Student: The target is an XRE family transcriptional regulator from Eubacteriales.

Target sequence: MRQYIRYYPRLRDMREDHDLTQTQIAEVLGTVQTQYSKYEQGIQEIPFHHVITLAKLYNISLDYLAGLIDEERPLYRDAHKKR

Starting nanobody, numbered sequentially along its chain: QVQLQESGGGLVQAGGSLRLSCAASGSSRTPHVMGWYRQAPGKLRELVAAIDDDGYPNYADSVKGRFTISRDNAKNTVYLQMNSLKAEDTAVYYCNAIFISRGRIDKYWGQGTQVTVSS

Predicted complex (target, then binder):
Amino acid sequence: MRQYIRYYPRLRDMREDHDLTQTQIAEVLGTVQTQYSKYEQGIQEIPFHHVITLAKLYNISLDYLAGLIDEERPLYRDAHKKR
Amino acid sequence: QVQLQESGGGLVQAGGSLRLSCAASGSSRTPHVMGWYRQAPGKLRELVAAIDDDGYPNYADSVKGRFTISRDNAKNTVYLQMNSLKAEDTAVYYCNAIFISRGRIDKYWGQGTQVTVSS
């Protein structure tokens, strides 16, 4: 019987897509690289408030980051003028 | 310009306490993370404690149970209450503040304050 490891592969994908190191992300989360690495590997589940921080940093919806949708949607919408 | 001003360092006996403060000025934005690092002579700068703008704290293992980090977002100020101080806590303590925006990380450092713990 396989054990399920709770992890979020899009955390790594988004970090790599932004050319950021695990050390840089750890600093943003107020922790150390070795702790953040455990979150990315799924060894320890990331606290939800860190997921919110990363969504703000990457400007990406929580739905995408959590794997609930496949479409990248921004967290912040563009400031367009209405006409 | 963002500027960080530390205060509260000094000389203290082992087992004693100090409270460090650091105020961020020069920005209307609230830093996402404020924290304390320390560097002893001949050692790398290490994280002591950090706290995010929601008040979620994180501590190095070596200070858990002895140090408490807190912040006042209205003043953009972070505090470090250091209790049960040991000689090993002797270092220059640096405040930092991190601002994030859409794919960017802006990190700022204070000039440092000396903490010396004597036996």

Tutor: Every structure and binding outcome here is a computed prediction, and nothing has been measured.

Student: The binder's Arg102, in CDR3, rests against target Tyr76. Does R102K strengthen its hold on the target?

Tutor: No, predicted binding stays roughly where it was, so the starting design remains the parent, the best design so far. Lysine also reaches target Tyr76, suggesting that either long, positive side chain can supply this contact.

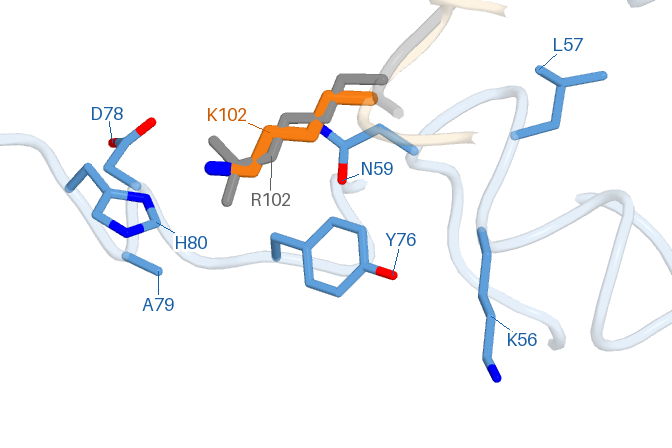
R102K near target Asn59 and Tyr76, with the old side chain gray, the new one orange and target residues blue. Dashes in these pictures mark polar contacts in a single prediction; the description keeps to bonds found in a majority of the models.

Student: In CDR3, binder Ile100 and Ile105 both touch target Val28 and Leu57, and the latter also reaches target Leu20. Would swapping the parent for the I100P, I105S variant improve our hit?

Tutor: No, it is a large predicted setback, and the parent stays. The variant has no reliable placement on the target. Serine probably gives up hydrophobic packing and proline may distort the loop, but their effects cannot be separated.

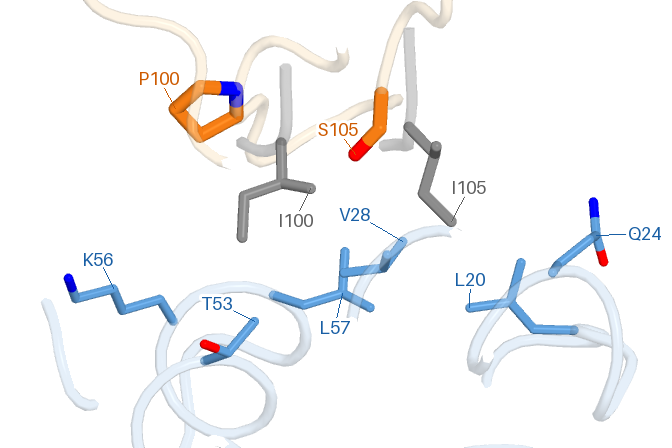
I100P and I105S laid onto the parent's pose, beside target Leu20, Val28 and Leu57.

Student: Binder Val33, in CDR1, only grazes target Glu27, Val28 and Gly30. What is the expected outcome of V33M relative to the parent?

Tutor: Binding is likely improved, and this variant becomes the parent. Met33 settles against target Leu29 and Gly30, while binder His32 trades its hydrogen bond to target Thr53 for one to the backbone of target Val28. The longer, flexible methionine plausibly fills space that valine cannot reach.

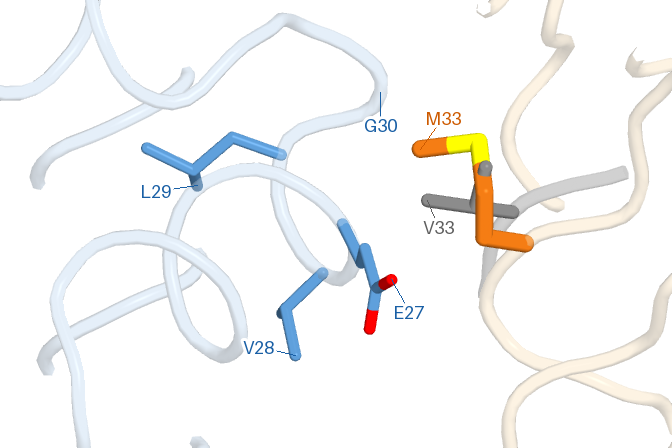
V33M beside target Glu27, Val28, Leu29 and Gly30.

Student: Binder Ser28, also in CDR1, has no consistent contact with the target. Tighter or looser binding after S28I?

Tutor: Neither, really, in the prediction, so serine stays. Isoleucine finds no lasting partner either, and a hydrophobic group presumably adds little with nothing to bury against.

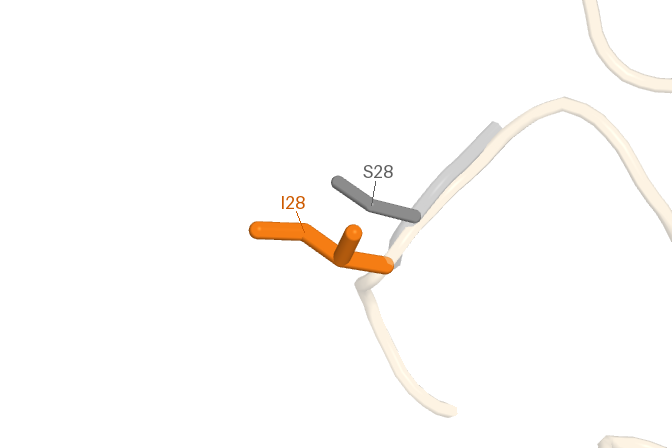
S28I, with no target residue close enough to draw.

Student: Binder Met33 now lies against target Leu29 and Gly30. Is the M33E variant a stronger binder than the parent, or a weaker one?

Tutor: A far weaker one, as modelled, and methionine is kept. Glutamate merely skims the target from Glu27 to Gly30. It probably loses the nonpolar packing while placing a negative charge near the target's acidic Glu27.

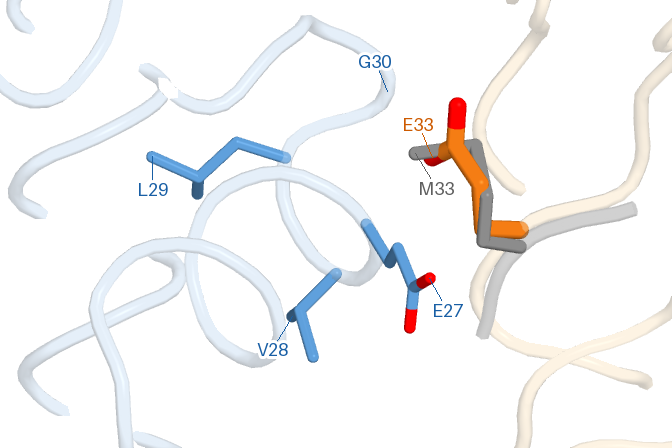
M33E alongside the target stretch from Glu27 to Gly30.

Student: In CDR2, binder Tyr56 leans on target His49, while binder Pro57 has no regular partner. Do Y56H and P57T together strengthen the hold?

Tutor: Yes, they strengthen predicted binding, and both enter the parent. His56 still meets target His49, Thr57 makes no stable contact, and binder Ile105 loses a contact with target Gln24. These contacts do not explain the gain, and this variant alone cannot assign it to either substitution.

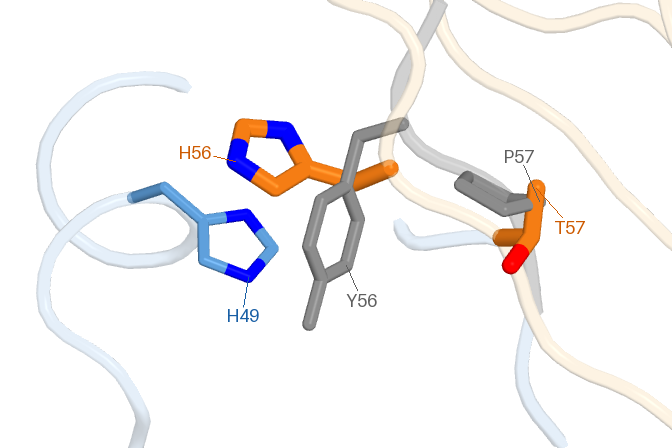
Y56H and P57T with target His49.

Student: Binder Asp52, in CDR2, just brushes target His49. Would moving to the D52R variant improve our hit?

Tutor: No, the prediction is a major setback, so aspartate stays. Arginine hydrogen-bonds to target His49, His50 and Thr53 and to the backbone of target Leu29, and binder Ile105 regains target Gln24. However, binder Met33 loses target Leu29 and Gly30, and binder Leu47 loses target Thr31. The bulky arginine seems to make its polar bonds at the expense of more valuable packing.

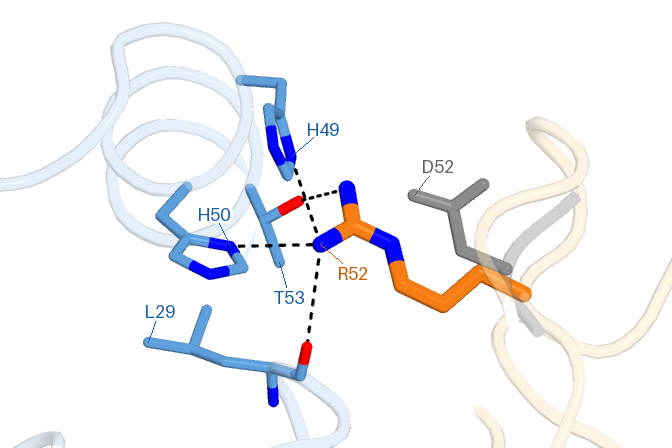
D52R among target Leu29, His49, His50 and Thr53.

Student: Binder Asn58, in CDR2, hydrogen-bonds to the backbone of target Gly30, and binder Gly103, in CDR3, bonds backbone to backbone with target Leu57. What should we expect from N58G with G103I?

Tutor: Binding is likely to be severely impaired, and the parent stands. No dependable binding arrangement emerges. Glycine at 58 removes the bonding amide, and isoleucine at 103 may strain a loop shape that glycine allows, but either or both could be responsible.

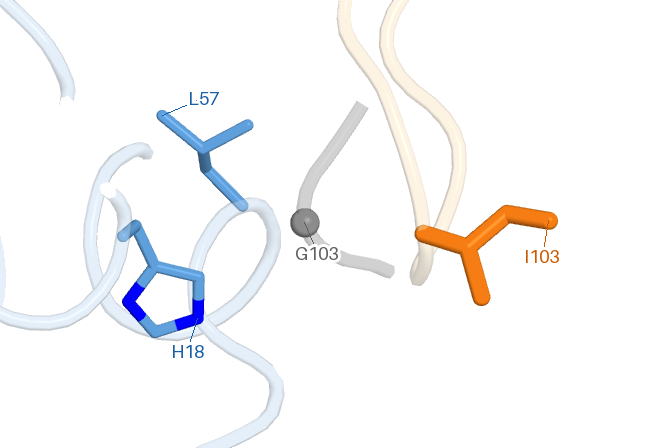
G103I laid onto the parent's pose, near target His18 and Leu57.

Student: Binder His32, in CDR1, touches target Val28 and Thr53 and hydrogen-bonds to that valine's backbone, while binder His56 meets target His49. Tighter or looser after H32L with H56N?

Tutor: Looser, by prediction, so both histidines stay. Leu32 retains only target Thr53, and Asn56 still touches target His49. Binder Ile100 gains target Lys56, but binder Arg102 loses target Asn59 and Tyr76. Leucine's side chain cannot hydrogen-bond, which may contribute, although the two substitutions are not separated here.

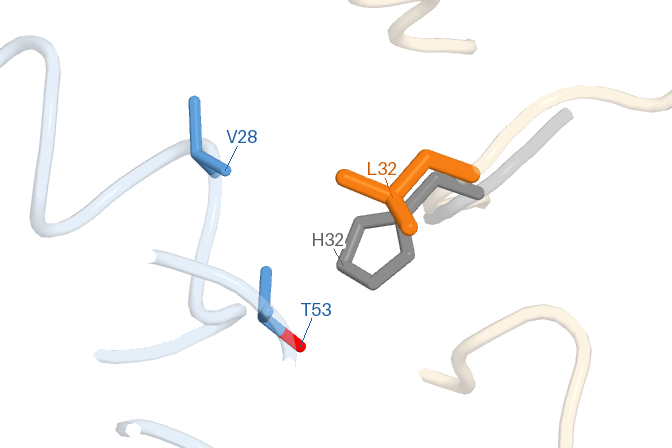
H32L beside target Val28 and Thr53.

Student: Binder Gly55, in CDR2, makes no persistent target contact. Which better describes the G55R variant, stronger or weaker than the parent?

Tutor: Neither; it is predicted to bind about equally, and glycine remains. Binder Ile105 picks up target Gln24, but the arginine itself engages nothing consistently, perhaps because it faces solvent.

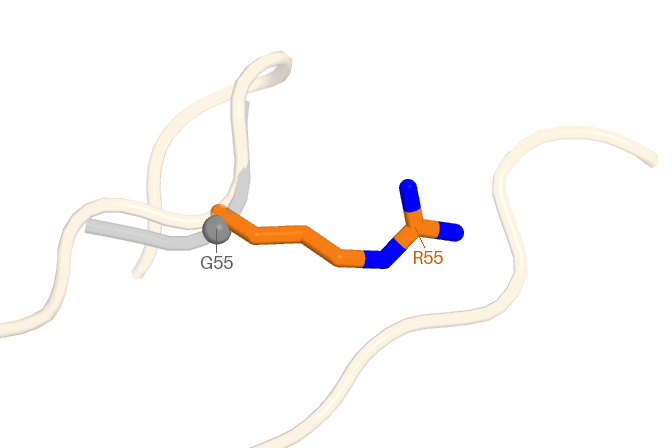
G55R, with no target residue near enough to show.

Student: Back to binder His32, with its hydrogen bond to target Val28 and its packing against target Val28 and Thr53. Does H32W strengthen the hold?

Tutor: No, computed binding gets much weaker, and the parent is unchanged. Tryptophan keeps those local contacts, and binder Ile105 adds target Gln24, yet binder Arg102 parts from target Asn59 and Tyr76. The larger ring may shift how the binder sits, though the contacts hardly account for so large a loss.

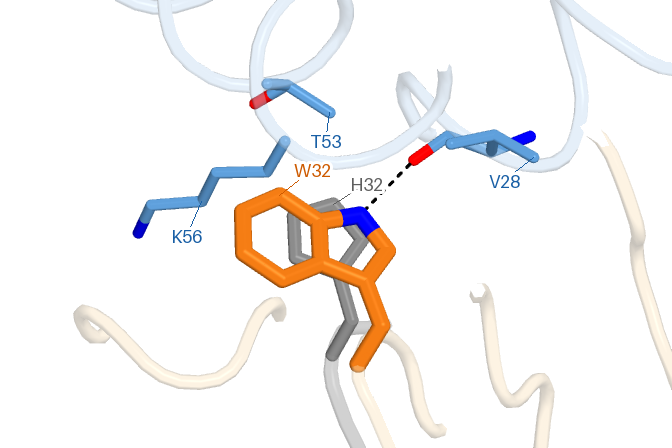
H32W with target Val28, Thr53 and Lys56.

Student: Binder His56 sits against target His49. Would restoring tyrosine with H56Y, while keeping binder Thr57, improve our hit?

Tutor: No, it is a predicted setback, so histidine stays. Tyrosine touches both His49 and His50 on the target, and binder Ile105 gains target Gln24, so extra contacts need not mean a better design. This comparison isolates position 56 and suggests that histidine contributes to the earlier paired gain, perhaps through its smaller polar ring.

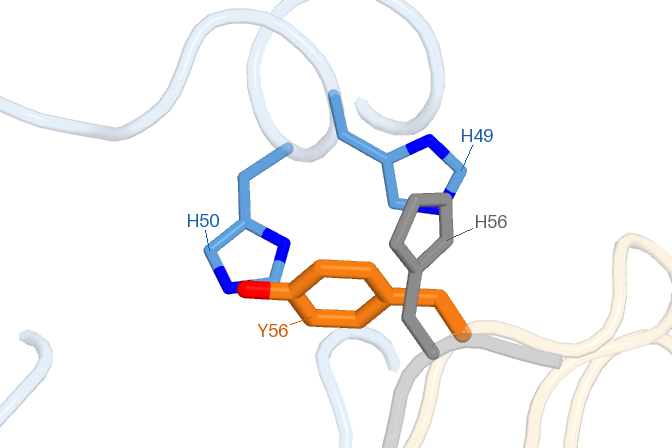
H56Y next to target His49 and His50.

Student: At that same contact between binder His56 and target His49, what is the expected outcome of H56L?

Tutor: Binding is likely to be greatly impaired, and leucine is not adopted. It still touches target His49, so a lost contact is not the explanation. A flat, polar ring may suit this histidine-bearing patch better than a branched hydrocarbon does.

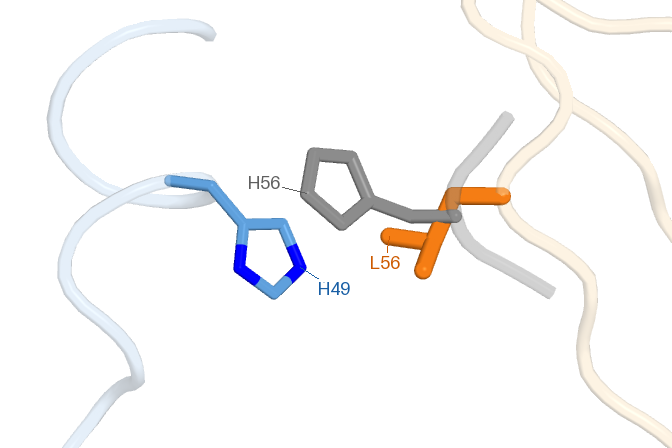
H56L next to target His49.

Student: Binder Ile105 nestles among target Leu20, Val28 and Leu57. Tighter or looser after I105Y?

Tutor: Neither, really, as modelled, so isoleucine remains. Tyrosine keeps target Val28 and Leu57 but not Leu20. Binder His32 loses its bond and packing with target Val28, binder Arg102 loses target Asn59, and binder Ile100 gains target Lys56. The site seems to tolerate another large, mostly hydrophobic side chain, although it is unclear why those losses cost so little.

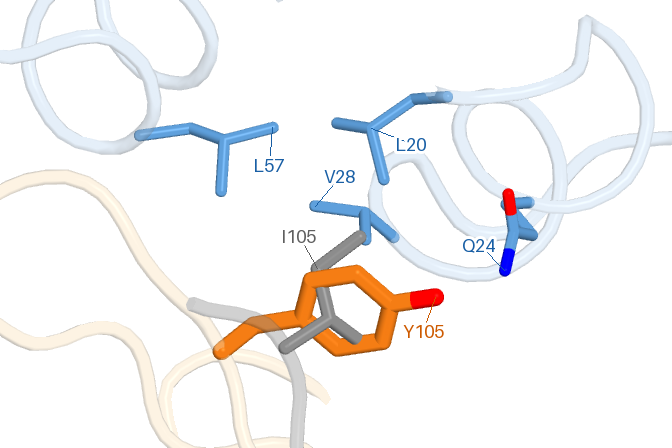
I105Y among target Leu20, Gln24, Val28 and Leu57.

Student: Binder His56 contacts target His49, and binder Asn58 bonds to the backbone of target Gly30. Is the H56F, N58Q variant stronger or weaker than the parent?

Tutor: Much weaker in the prediction, so neither substitution is kept. Phe56 retains target His49, while Gln58 touches target Gly30 without the hydrogen bond. Binder Met33 loses target Gly30, and the binder's framework Leu47 loses target Thr31 and Val32, although binder Ile100 and Ile105 gain target Lys56 and Gln24, respectively. Glutamine may be too long for the backbone bond, but losing histidine's polarity could matter too.

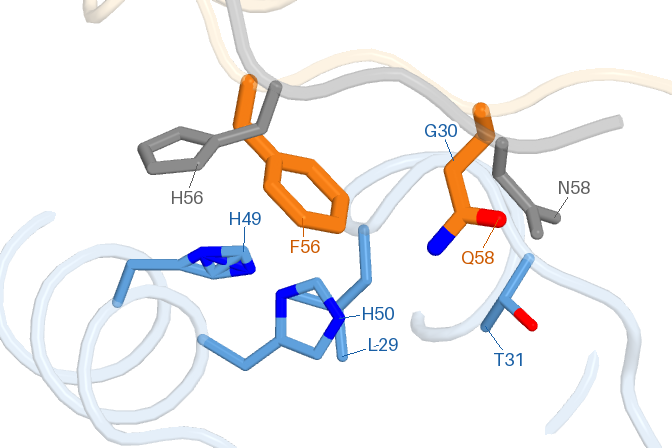
H56F and N58Q near target Gly30, Thr31, His49 and His50.

Student: In the current parent, binder Arg102 touches target Asn59 and Tyr76. Does R102P strengthen the hold?

Tutor: Yes, it strengthens modelled binding, and this variant becomes the parent. Proline keeps both contacts, although binder Ile100 loses target Leu57. Since lysine is about equal to arginine and proline is better, positive charge appears unnecessary here. Proline may steady CDR3 in a shape suited to the target.

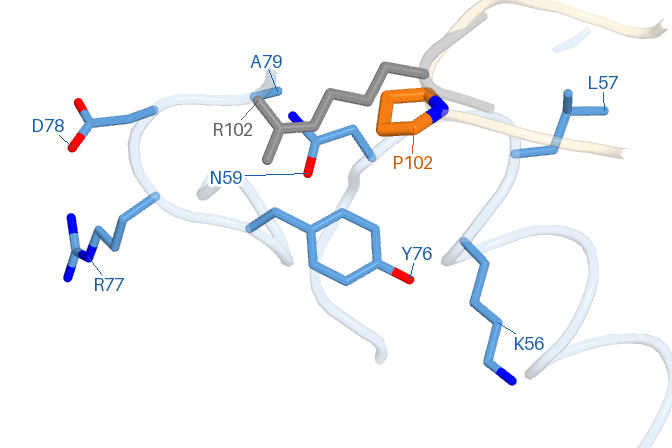
R102P near target Leu57, Asn59 and Tyr76.

Student: Binder Met33 covers target Leu29 and Gly30, and binder Ala50, in CDR2, also meets that glycine. Would switching to M33I with A50Q improve our hit?

Tutor: No, a large setback is expected, and the parent holds. Ile33 contacts target Val28 instead, and Gln50 only skirts target Glu27 through Gly30. Binder Leu47 loses target Thr31 and Val32, and binder Ile98 loses target Val28. Branching at 33 or extra bulk at 50 may spoil a close fit, but neither is tested alone.

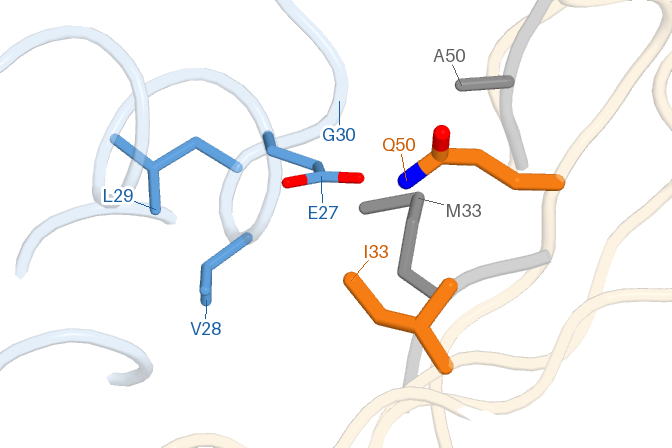
M33I and A50Q beside target Glu27, Val28, Leu29 and Gly30.

Student: Binder Lys107, in CDR3, lies against target Glu27 and forms a salt bridge with it. How is K107D expected to compare with the parent?

Tutor: Binding is likely impaired, so lysine stays. Binder Ile100 recovers target Leu57, but aspartate puts a negative charge close to target Glu27. Turning attraction into repulsion probably explains the loss.

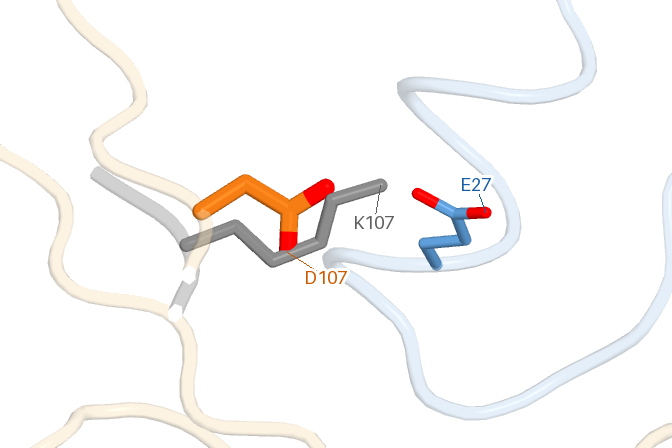
K107D with target Glu27.

Student: Which design comes out best overall?

Tutor: The one carrying V33M, Y56H, P57T and R102P. It is predicted to bind far better than the starting nanobody, and its interface is modelled with confidence.

Final sequence: QVQLQESGGGLVQAGGSLRLSCAASGSSRTPHMMGWYRQAPGKLRELVAAIDDDGHTNYADSVKGRFTISRDNAKNTVYLQMNSLKAEDTAVYYCNAIFISPGRIDKYWGQGTQVTVSS

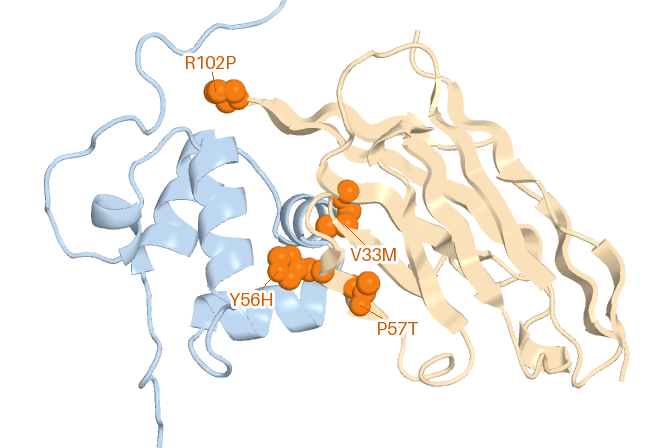
The final complex, with the target pale blue, the binder pale orange and the side chains that differ from the start as orange spheres.

Student: What does this target want from a binder?

Tutor: The predictions favor a close fit along target Glu27 to Val32. Around target Gly30, the binder offers a flexible, nonpolar Met33, a small Ala50 and the short amide of Asn58, while its Leu47 covers target Thr31 and Val32. Compact polar rings are favored at binder positions 32 and 56, the first bonding to the backbone of target Val28 and the second meeting target His49.

In the binder's CDR3, the favored arrangement has hydrophobic Ile98, Ile100 and Ile105 around target Val28, with the last also reaching target Leu20 and Leu57. Binder Pro102 lies against target Asn59 and Tyr76, binder Gly103 bonds to the backbone of target Leu57, and the binder's positive Lys107 pairs with target Glu27.

The predictions argue against negative charge at binder positions 33 and 107, tryptophan at 32, arginine at 52, and leucine or tyrosine at 56. The paired changes at 100 and 105, 58 and 103, 32 and 56, 56 and 58, and 33 and 50 also fare poorly, with the blame undivided. Substitutions at binder positions 28 and 55, which lack lasting contacts, change little. Above all, preserving the packing around target Gly30 appears to matter more than adding hydrogen bonds nearby.